# Antibody substitutions against a putative ModE-family transcriptional regulator

The target was a putative ModE-family transcriptional regulator from Desulfonatronovibrionaceae.

Target sequence: MKSKYDVGLSVWLHTGSETIFCQGRALLLEGIEEHGSLRQAAKSLGMSYRAAWGKLKKTQDILGIDLVVLSGEQPRRYELTSRAREILNAFNSWRNRMKTIAGKEARELQELFKGAGPEK

Starting antibody Fv, numbered sequentially along each chain: VH: QVQLQQSGAELAKPGASVNLSCKASGYDVEYHEMHWVKQRPGQGLEWIGYIDFYMGYTSYNQQFKDKATLTADKSSSTAYMQLSRLTYEDSSVYYCARMEFGDDTPDSYLDVWGTGTTVTVSS VL: DVLMTQIPLSLPVSLGDQASISCRSSQNLVDSKGDNDLEWYLQKPGQSPKLLIYKASNRASGVPDRFSGSGSGTDFTLKISRVEAEDLGVYYCFQDHSDISTFGSGTKLEIK

In silico complex, binder last:
């Protein structure tokens, strides 16, 4: 039987006070791949266009790489670079593994809540 | 001070092409879009399309896809529009307008407009 | 793709009157945060258009509070509580919901 309570997890990489990569940036890269439009990707996530660009530029500047490229022929689309796909895949894999570990390690805490909740 | 300086009036014959320019000053163009708008004499505004300055992504009104070609040069902060295969219906004032974005919101709006470039197509 | 219909096309007024302009979109303009991707622009005679309202109801910097925008989804209204001479011109609604934007046909505010 699965626990009544699920585990949520947030992970990110940073240097000092600067976020390098996080779930928000991963979702933005996925949105760019889906929409081909940076503005539409940001809008679909409820994110300001300026903030979206600032986040991408920060990661690109810190790592010294390009994350997006404009490619194709009429109409051209924004697409992820090979490096961006590698980073995205590695981040998602890391996050998923950490969620599994967190879920396993939370069993003791979840057991403490098993007898809790509504008396009915 | 943010300004958009548009190129001067154009007189062209049917079938020709013209190139219009819109030079931006007073801000960093890299994270902005330039929109282009057509207005025939005594008529309303028609949205043509936009280009971003980052890598030159464009989006066009379907009616202008075969008429207008947008380009941008980030190093000179200048956006360009070429109008091809001109007809009398292309005689209009053409505006460029900057789309500004909210800092922490998904707001967007055309906050600064050029004064327009008149194109006259005449035989 | 998105059709923007403005009513009326011409609105004659006396100075000091209240004016009301309607804009209807063929598609829902609500974004993922619940705001409406609709703007209002005024073009005075011989001038470039100027922003009045963004996100349906927010006044741009320097716009007098006699201008107010309202509505949601597909139906929007611009109201001017007391028309002044400087308010005369053509008003356009504008949708910016997707990569393709559309102006309404315009409403000319003019003296009776």
């Amino acid at each position: 039987m699965k626990s009544k309570y699920d585990v949520g997890l947030s992970v990110w990489l940073h240097t000092g006070s600067e976020t390098i990569f996080c779930q928000g940036r991963a979702l933005l890269l996925e949105g760019i791949e889906e929409h081909g439009s940076l503005r539409q990707a940001a809008k679909s996530l409820g994110m300001s266009y300026r903030a979206a660009w600032g986040k991408l530029k920060k990661t690109q500047d810190i790592l010294g790489i390009d994350l997006v490229v404009l490619s194709g022929e009429q109409p051209r689309r924004y697409e992820l670079t090979s490096r961006a796909r590698e980073i995205l895949n590695a981040f998602n894999s890391w996050r998923n593994r950490m969620k599994t570990i967190a879920g396993k390690e939370a069993r003791e805490l979840q057991e403490l809540f098993k007898g809790a909740g509504p008396e009915k | 001070q943010v300004q958009l300086q548009q190129s001067g009036a154009e007189l062209a014959k049917p079938g020709a092409s013209v190139n219009l320019s819109c030079k931006a000053s007073g801000y960093d163009v890299e994270y902005h879009e330039m929109h282009w708008v057509k207005q025939r004499p005594g008529q309303g505004l028609e949205w043509i399309g936009y280009i971003d300055f980052y890598m030159g992504y464009t989006s066009y009104n379907q009616q202008f896809k075969d008429k207008a070609t947008l380009t941008a040069d980030k190093s000179s902060s200048t956006a360009y529009m070429q109008l091809s295969r001109l007809t009398y219906e292309d005689s209009s004032v053409y505006y460029c307008a900057r789309m500004e974005f909210g800092d922490d919101t998904p707001d967007s709006y055309l906050d600064v407009w050029g004064t327009g470039t008149t194109v006259t197509v005449s035989s | 793709d998105v059709l923007m219909t403005q009513i009326p096309l011409s609105l004659p007024v006396s100075l000091g009157d209240q004016a009301s302009i309607s804009c209807r979109s063929s598609q829902n303009l609500v974004d993922s945060k619940g705001d409406n991707d609709l703007e209002w622009y005024l073009q005075k005679p011989g001038q470039s258009p100027k922003l009045l309202i963004y996100k349906a109801s927010n006044r741009a910097s320097g716009v007098p509070d006699r201008f107010s925008g309202s509505g949601s989804g597909t139906d929007f209204t611009l109201k001017i509580s007391r028309v002044e001479a400087e308010d005369l011109g053509v008003y356009y609604c504008f949708q910016d919901h997707s990569d393709i934007s559309t102006f309404g046909s315009g409403t000319k505010l003019e003296i009776k």

All structures and binding outcomes described here were predicted by computation, not measured.

## Trial 1

Heavy-chain T105S with light-chain D37E was predicted to be tolerated, ranking about level with the starting design, which was retained. In CDR-L1, Glu37 kept the salt bridge that Asp37 had made with target Lys43 and also packed against it. In CDR-H3, residue 105 only grazed the target as either threonine or serine.

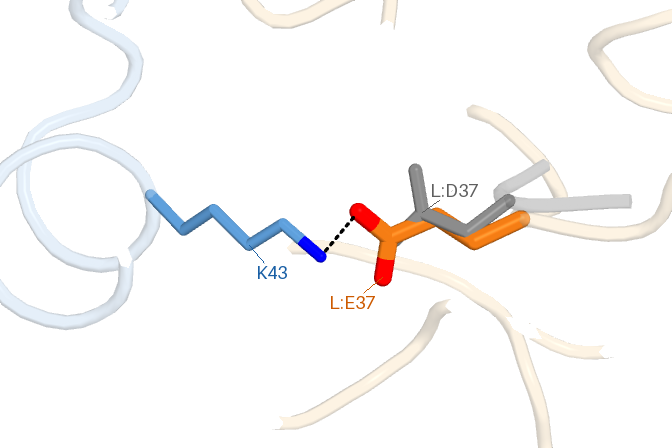
Light-chain D37E beside target Lys43, with the old side chain in gray, the new one in orange and target residues in blue. Only one of the repeated predictions is pictured each time, with dashes for its possible hydrogen bonds; the text goes by what most predictions agree on, which may be fewer bonds.

## Trial 2

Heavy-chain Y54F with light-chain H97Y left predicted binding essentially unchanged, and neither was kept. In CDR-H2, Phe54 preserved the tyrosine's packing on target Trp53 and Tyr78 and also reached Leu56 and Val68, suggesting that either ring suited this hydrophobic patch. Light-chain residue 97 retained its backbone hydrogen bond with target Lys43.

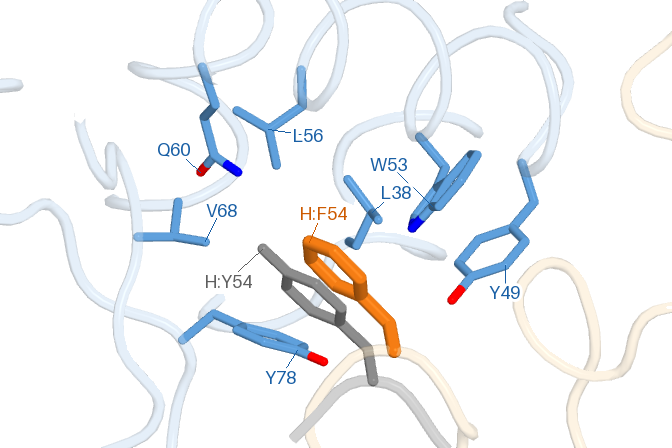
Heavy-chain Y54F among target Leu38, Tyr49, Trp53, Leu56, Gln60, Val68 and Tyr78.

## Trial 3

Heavy-chain T105S alone scored about even with the starting design and was not adopted. Both side chains merely brushed target Ser48, so the threonine methyl group probably contributed little. Light-chain His97 lost its backbone hydrogen bond with target Lys43 at no evident cost.

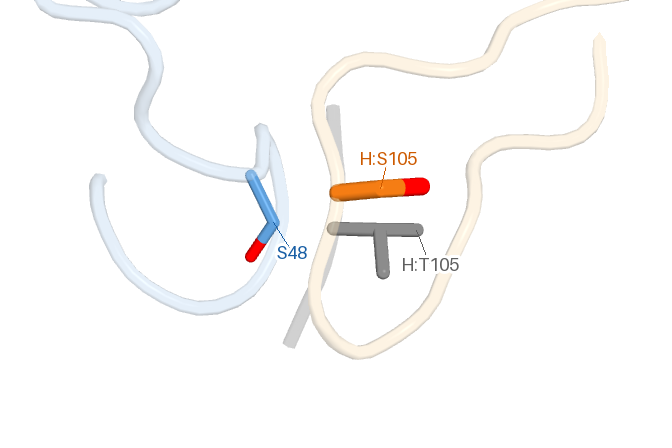
Heavy-chain T105S near target Ser48.

## Trial 4

Light-chain D37A was predicted to be tolerated, and the starting design stayed in place. Alanine could not form the salt bridge with target Lys43, and light-chain Asp99 also stopped packing on target Gln40. The bridge thus appeared dispensable, perhaps because exposed charges are nearly as well satisfied by water.

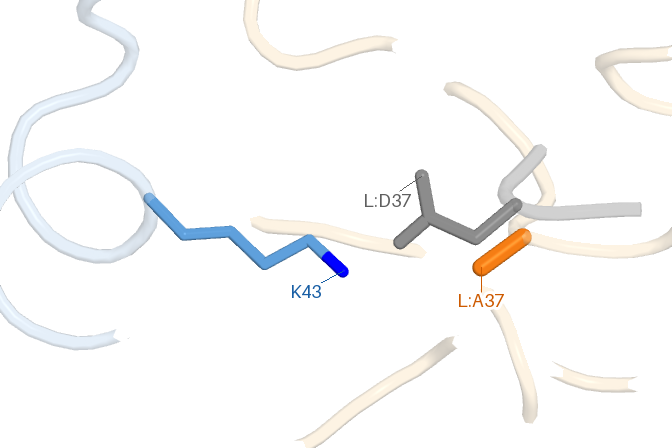
Light-chain D37A beside target Lys43.

## Trial 5

Heavy-chain Y31E was predicted to be advantageous and gave a new best design so far. In CDR-H1, Tyr31 had packed on target Trp53 and Lys57. Glu31 kept the Trp53 contact and formed a salt bridge with Arg50, plausibly a better match for this basic helix.

Heavy-chain His35 also gained a hydrogen bond to target Arg39. Heavy-chain Tyr54 and Met55 came to pack on target Val68, although Met55 lost its backbone hydrogen bond with Tyr78. These shifts may have shared in the benefit.

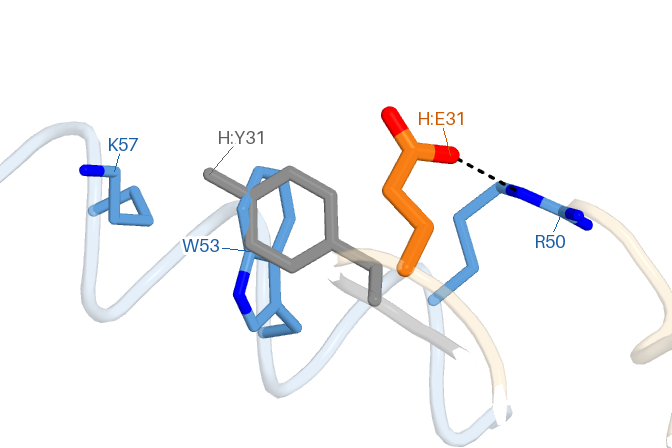
Heavy-chain Y31E with target Arg50, Trp53 and Lys57.

## Trial 6

With heavy-chain Y54F and M55A, predicted binding was far weaker than for the best design so far, and both were discarded. Met55 had covered target Val68, Val69, Leu70 and Tyr78, whereas Ala55 reached only Tyr78, through packing and a backbone hydrogen bond. Phe54 lost the tyrosine's hydrogen bond to target Gln60 and its packing on Lys57 and Val68, while gaining Leu56.

Because Y54F had been tolerated in trial 2, lost hydrophobic bulk at position 55 was the likelier cause, although M55A was not tested alone.

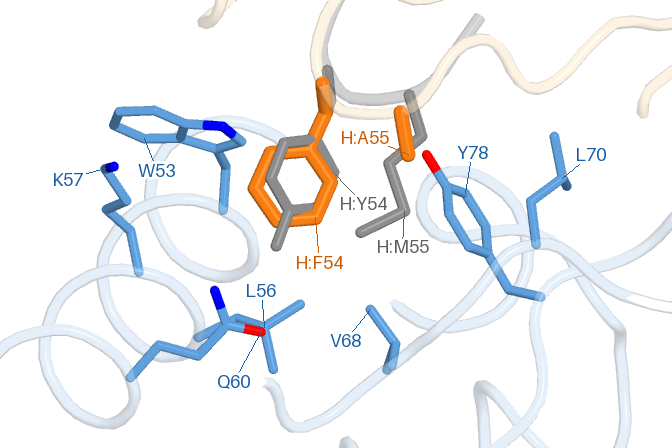
Heavy-chain Y54F and M55A with target Trp53, Leu56, Lys57, Gln60, Val68, Leu70 and Tyr78.

## Trial 7

Heavy-chain D52F with D103E ranked far worse than the best design so far and was dropped. In CDR-H2, Phe52 packed on target Tyr49 and Trp53 but could not replace the hydrogen bond from Asp52 to Tyr78. In CDR-H3, Glu103 lost the aspartate's salt bridge with target Arg50 and backbone hydrogen bond with Ser48.

Heavy-chain Glu30, His35 and Tyr54 also lost contact with target Trp53, Arg39 and Val68, respectively. A bulky ring at position 52 may have displaced its neighbors, but this trial could not separate the substitutions.

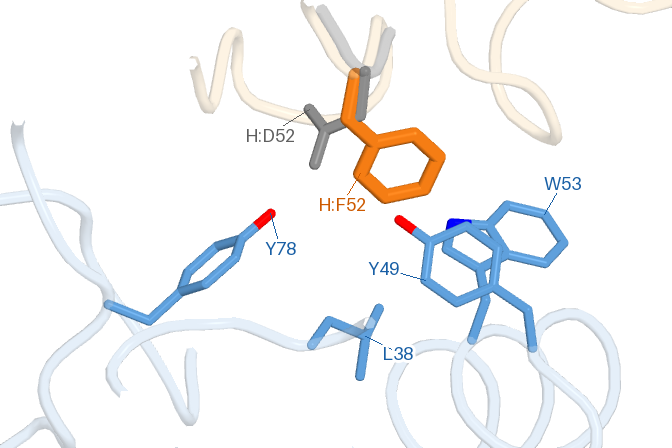
Heavy-chain D52F among target Leu38, Tyr49, Trp53 and Tyr78.

## Trial 8

Heavy-chain E30Y with G56R was predicted to be severely damaging and was rejected. Glu30 had packed on target Trp53 and made a backbone hydrogen bond with it, while Gly56 lay at the fringe of Leu70 and Arg76. The variant could not be placed reliably on the target, so no new contacts were available to explain the result.

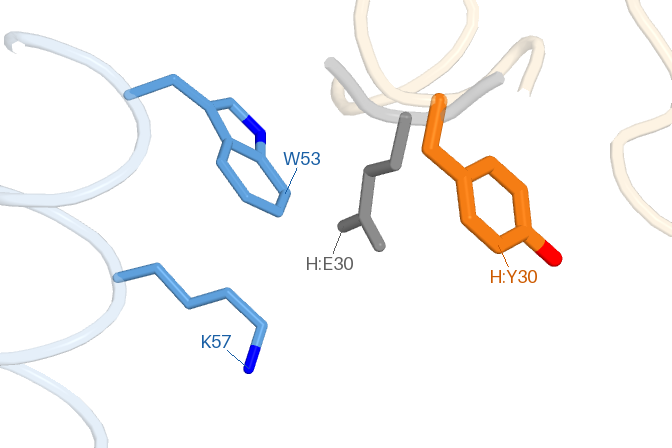
Heavy-chain E30Y near target Trp53 and Lys57.

## Trial 9

Heavy-chain D52V with light-chain S32V scored below the best design so far, which was retained. Val52 gave up the hydrogen bond to target Tyr78 and only skimmed Tyr49. In CDR-L1, Ser32 had hydrogen-bonded to the backbone of target Lys43 and Gly46, whereas Val32 simply packed on Ser44.

Heavy-chain Tyr50 gained packing on target Arg39, but heavy-chain Tyr54 drew away from Val68 and Tyr78, and Met55 from Leu70. Both valines removed hydrogen-bonding groups, so either could have been responsible.

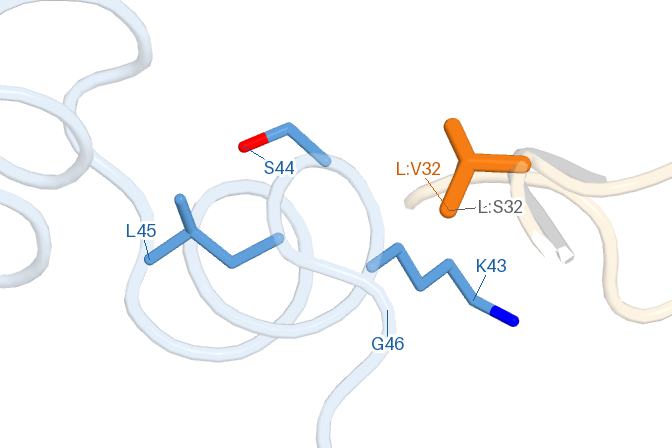
Light-chain S32V beside target Lys43, Ser44, Leu45 and Gly46.

## Trial 10

Predicted binding was stronger with heavy-chain D52E and E100R, and both were carried forward. Where Asp52 had hydrogen-bonded only to target Tyr78, the longer Glu52 bonded to and packed on both Tyr49 and Tyr78. Heavy-chain Tyr54 exchanged packing on target Val68 for Leu38 and Leu56.

In CDR-H3, Arg100 made no persistent target contact, forfeiting the salt bridge from Glu100 to target Arg50. Heavy-chain His32 and Phe101 lost hydrogen bonds with Arg50 as well. The contacts therefore pointed to Glu52 as the source of the gain, but neither substitution was tested alone.

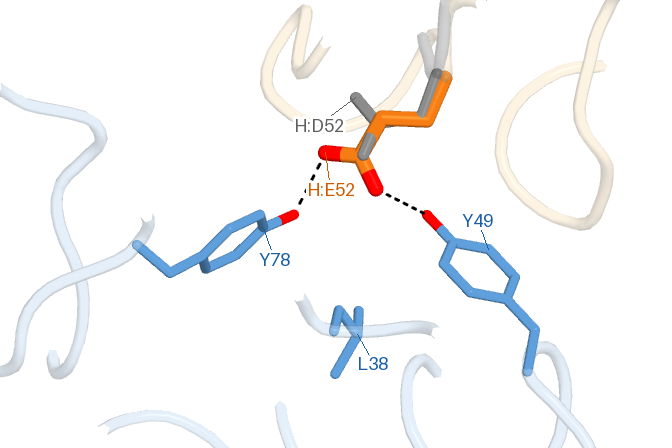
Heavy-chain D52E with target Leu38, Tyr49 and Tyr78.

## Trial 11

Heavy-chain M55I with light-chain S101D ranked better, and this variant became the best design so far. Ile55 kept the methionine's packing on target Leu70 and Tyr78 but not on Val68 or Val69, while heavy-chain Tyr54 regained Val68. In CDR-L3, Ser101 had made no lasting contact, whereas Asp101 formed a salt bridge with target Arg39. Light-chain Asp96 gained a backbone hydrogen bond with target Lys43.

The new charge pair, with the hydrophobic patch still covered, offered a plausible explanation, though the individual contributions were unresolved.

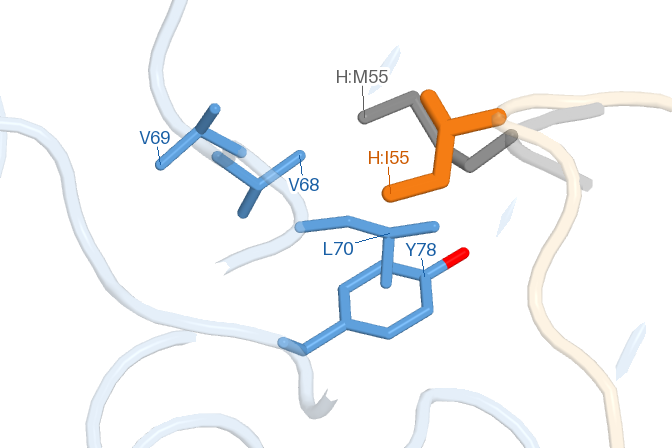
Heavy-chain M55I against target Val68, Val69, Leu70 and Tyr78.

## Trial 12

Heavy-chain E30Y with E52I scored far below the best design so far and was set aside. Glu30 had packed on target Trp53, and Glu52 had hydrogen-bonded to Tyr49 and Tyr78, which an isoleucine side chain cannot do. No dependable binding arrangement emerged. E30Y had appeared in a similar result in trial 8, and hydrophobic residues at position 52 in trials 7 and 9, so both remained suspect.

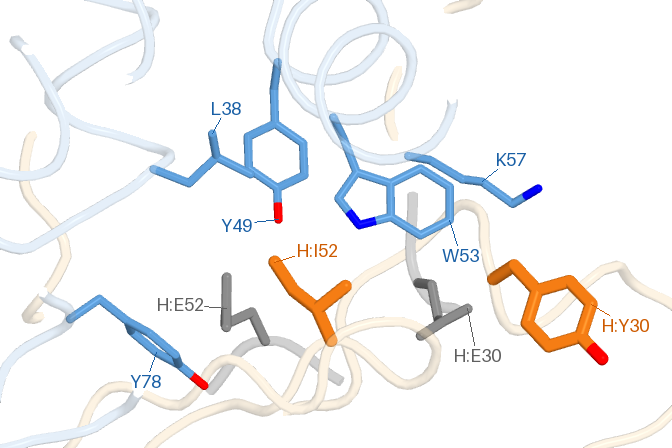
Heavy-chain E52I and E30Y with target Leu38, Tyr49, Trp53, Lys57 and Tyr78.

## Trial 13

Heavy-chain Y54F with light-chain S98N ranked about the same as the best design so far and was not kept. Phe54 lost the hydrogen bond to target Gln60 and packing on Leu56 and Lys57, but held Trp53, Val68 and Tyr78 and added Leu38. The ring again seemed to matter more than the hydroxyl. Light-chain Asn98 kept the serine's backbone hydrogen bond with target Arg39.

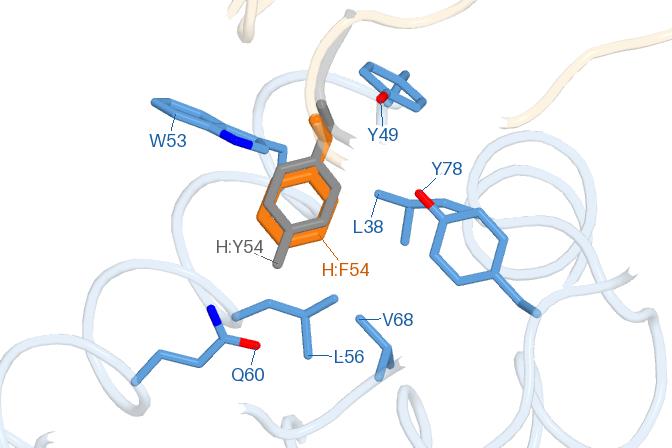
Heavy-chain Y54F surrounded by target Leu38, Tyr49, Trp53, Leu56, Gln60, Val68 and Tyr78.

## Trial 14

Heavy-chain D103E with P106T was predicted to be tolerated but did not displace the best design so far. Glu103 packed on target Arg50 without the aspartate's salt bridge to it or backbone hydrogen bond with Ser48. Pro106 had lightly touched target Gly46, Met47 and Ser48, whereas Thr106 packed on Met47. Light-chain Lys55 no longer sat near the like-charged target Lys43, with no net benefit.

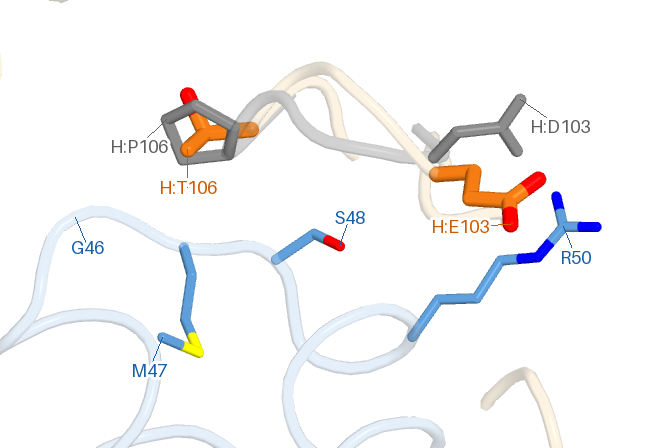
Heavy-chain D103E and P106T with target Gly46, Met47, Ser48 and Arg50.

## Trial 15

Heavy-chain D103E alone made no appreciable difference to predicted binding and was not adopted. Packing on target Arg50 again replaced the salt bridge and the backbone hydrogen bond with Ser48, and heavy-chain Tyr54 lost contact with target Leu56. The aspartate's polar contacts thus seemed expendable, which implicated D52F in the large decline of trial 7.

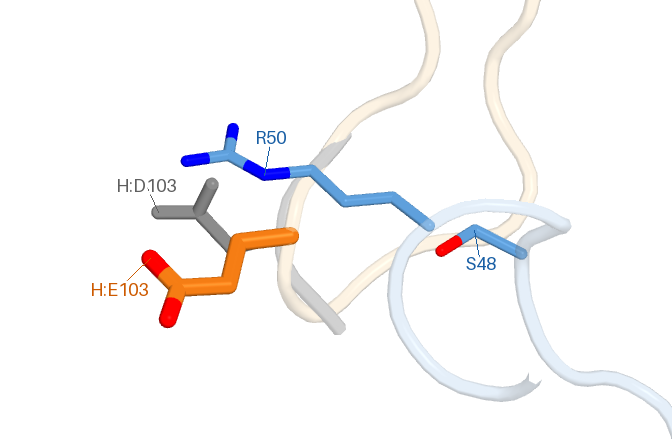
Heavy-chain D103E beside target Ser48 and Arg50.

## Final design

The best design overall came from trial 11 and carried heavy-chain Y31E, D52E, M55I and E100R with light-chain S101D. It ranked far better than the starting design, and its interface was predicted with confidence.

Final sequence: VH: QVQLQQSGAELAKPGASVNLSCKASGYDVEEHEMHWVKQRPGQGLEWIGYIEFYIGYTSYNQQFKDKATLTADKSSSTAYMQLSRLTYEDSSVYYCARMRFGDDTPDSYLDVWGTGTTVTVSS VL: DVLMTQIPLSLPVSLGDQASISCRSSQNLVDSKGDNDLEWYLQKPGQSPKLLIYKASNRASGVPDRFSGSGSGTDFTLKISRVEAEDLGVYYCFQDHSDIDTFGSGTKLEIK

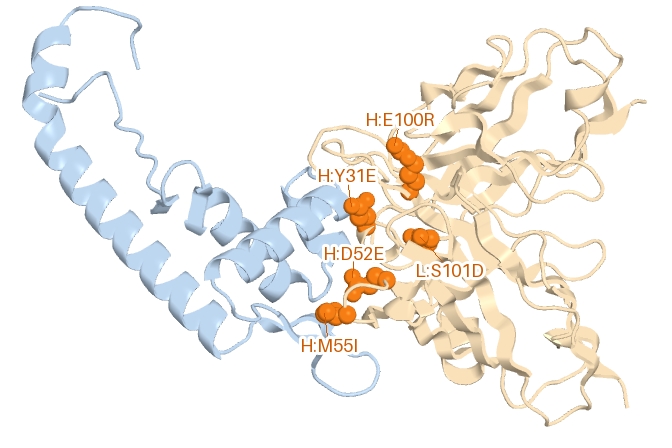
The final complex, with the target in pale blue, the antibody in pale orange and side chains that differ from the start as orange spheres.

## What the predictions favored

The predictions favored hydrophobic cover for the target surface around Trp53, Val68, Leu70 and Tyr78. This came from an aromatic ring at heavy-chain position 54 and a sizeable aliphatic side chain at 55, alongside the unvaried Tyr57. Heavy-chain position 52 appeared to need a hydrogen-bonding side chain, with glutamate reaching both target Tyr49 and Tyr78.

Well-placed acidic residues suited the target's arginines. Heavy-chain Glu31, facing Arg50, was the only gain isolated to a single substitution, while heavy-chain Glu33 and light-chain Asp101 paired with Arg39. Not every salt bridge mattered, since those of light-chain Asp37 and heavy-chain Asp103 could be lost without a clear predicted cost. Heavy-chain Arg100 ended up near the like-charged target Arg50 and may simply have been carried along with D52E.

The predictions argued against hydrophobic residues at heavy-chain position 52, alanine at 55 and tyrosine at 30, with heavy-chain Arg56 and light-chain Val32 also in doubt. Each was tested only alongside another substitution, so these cautions remained inferences.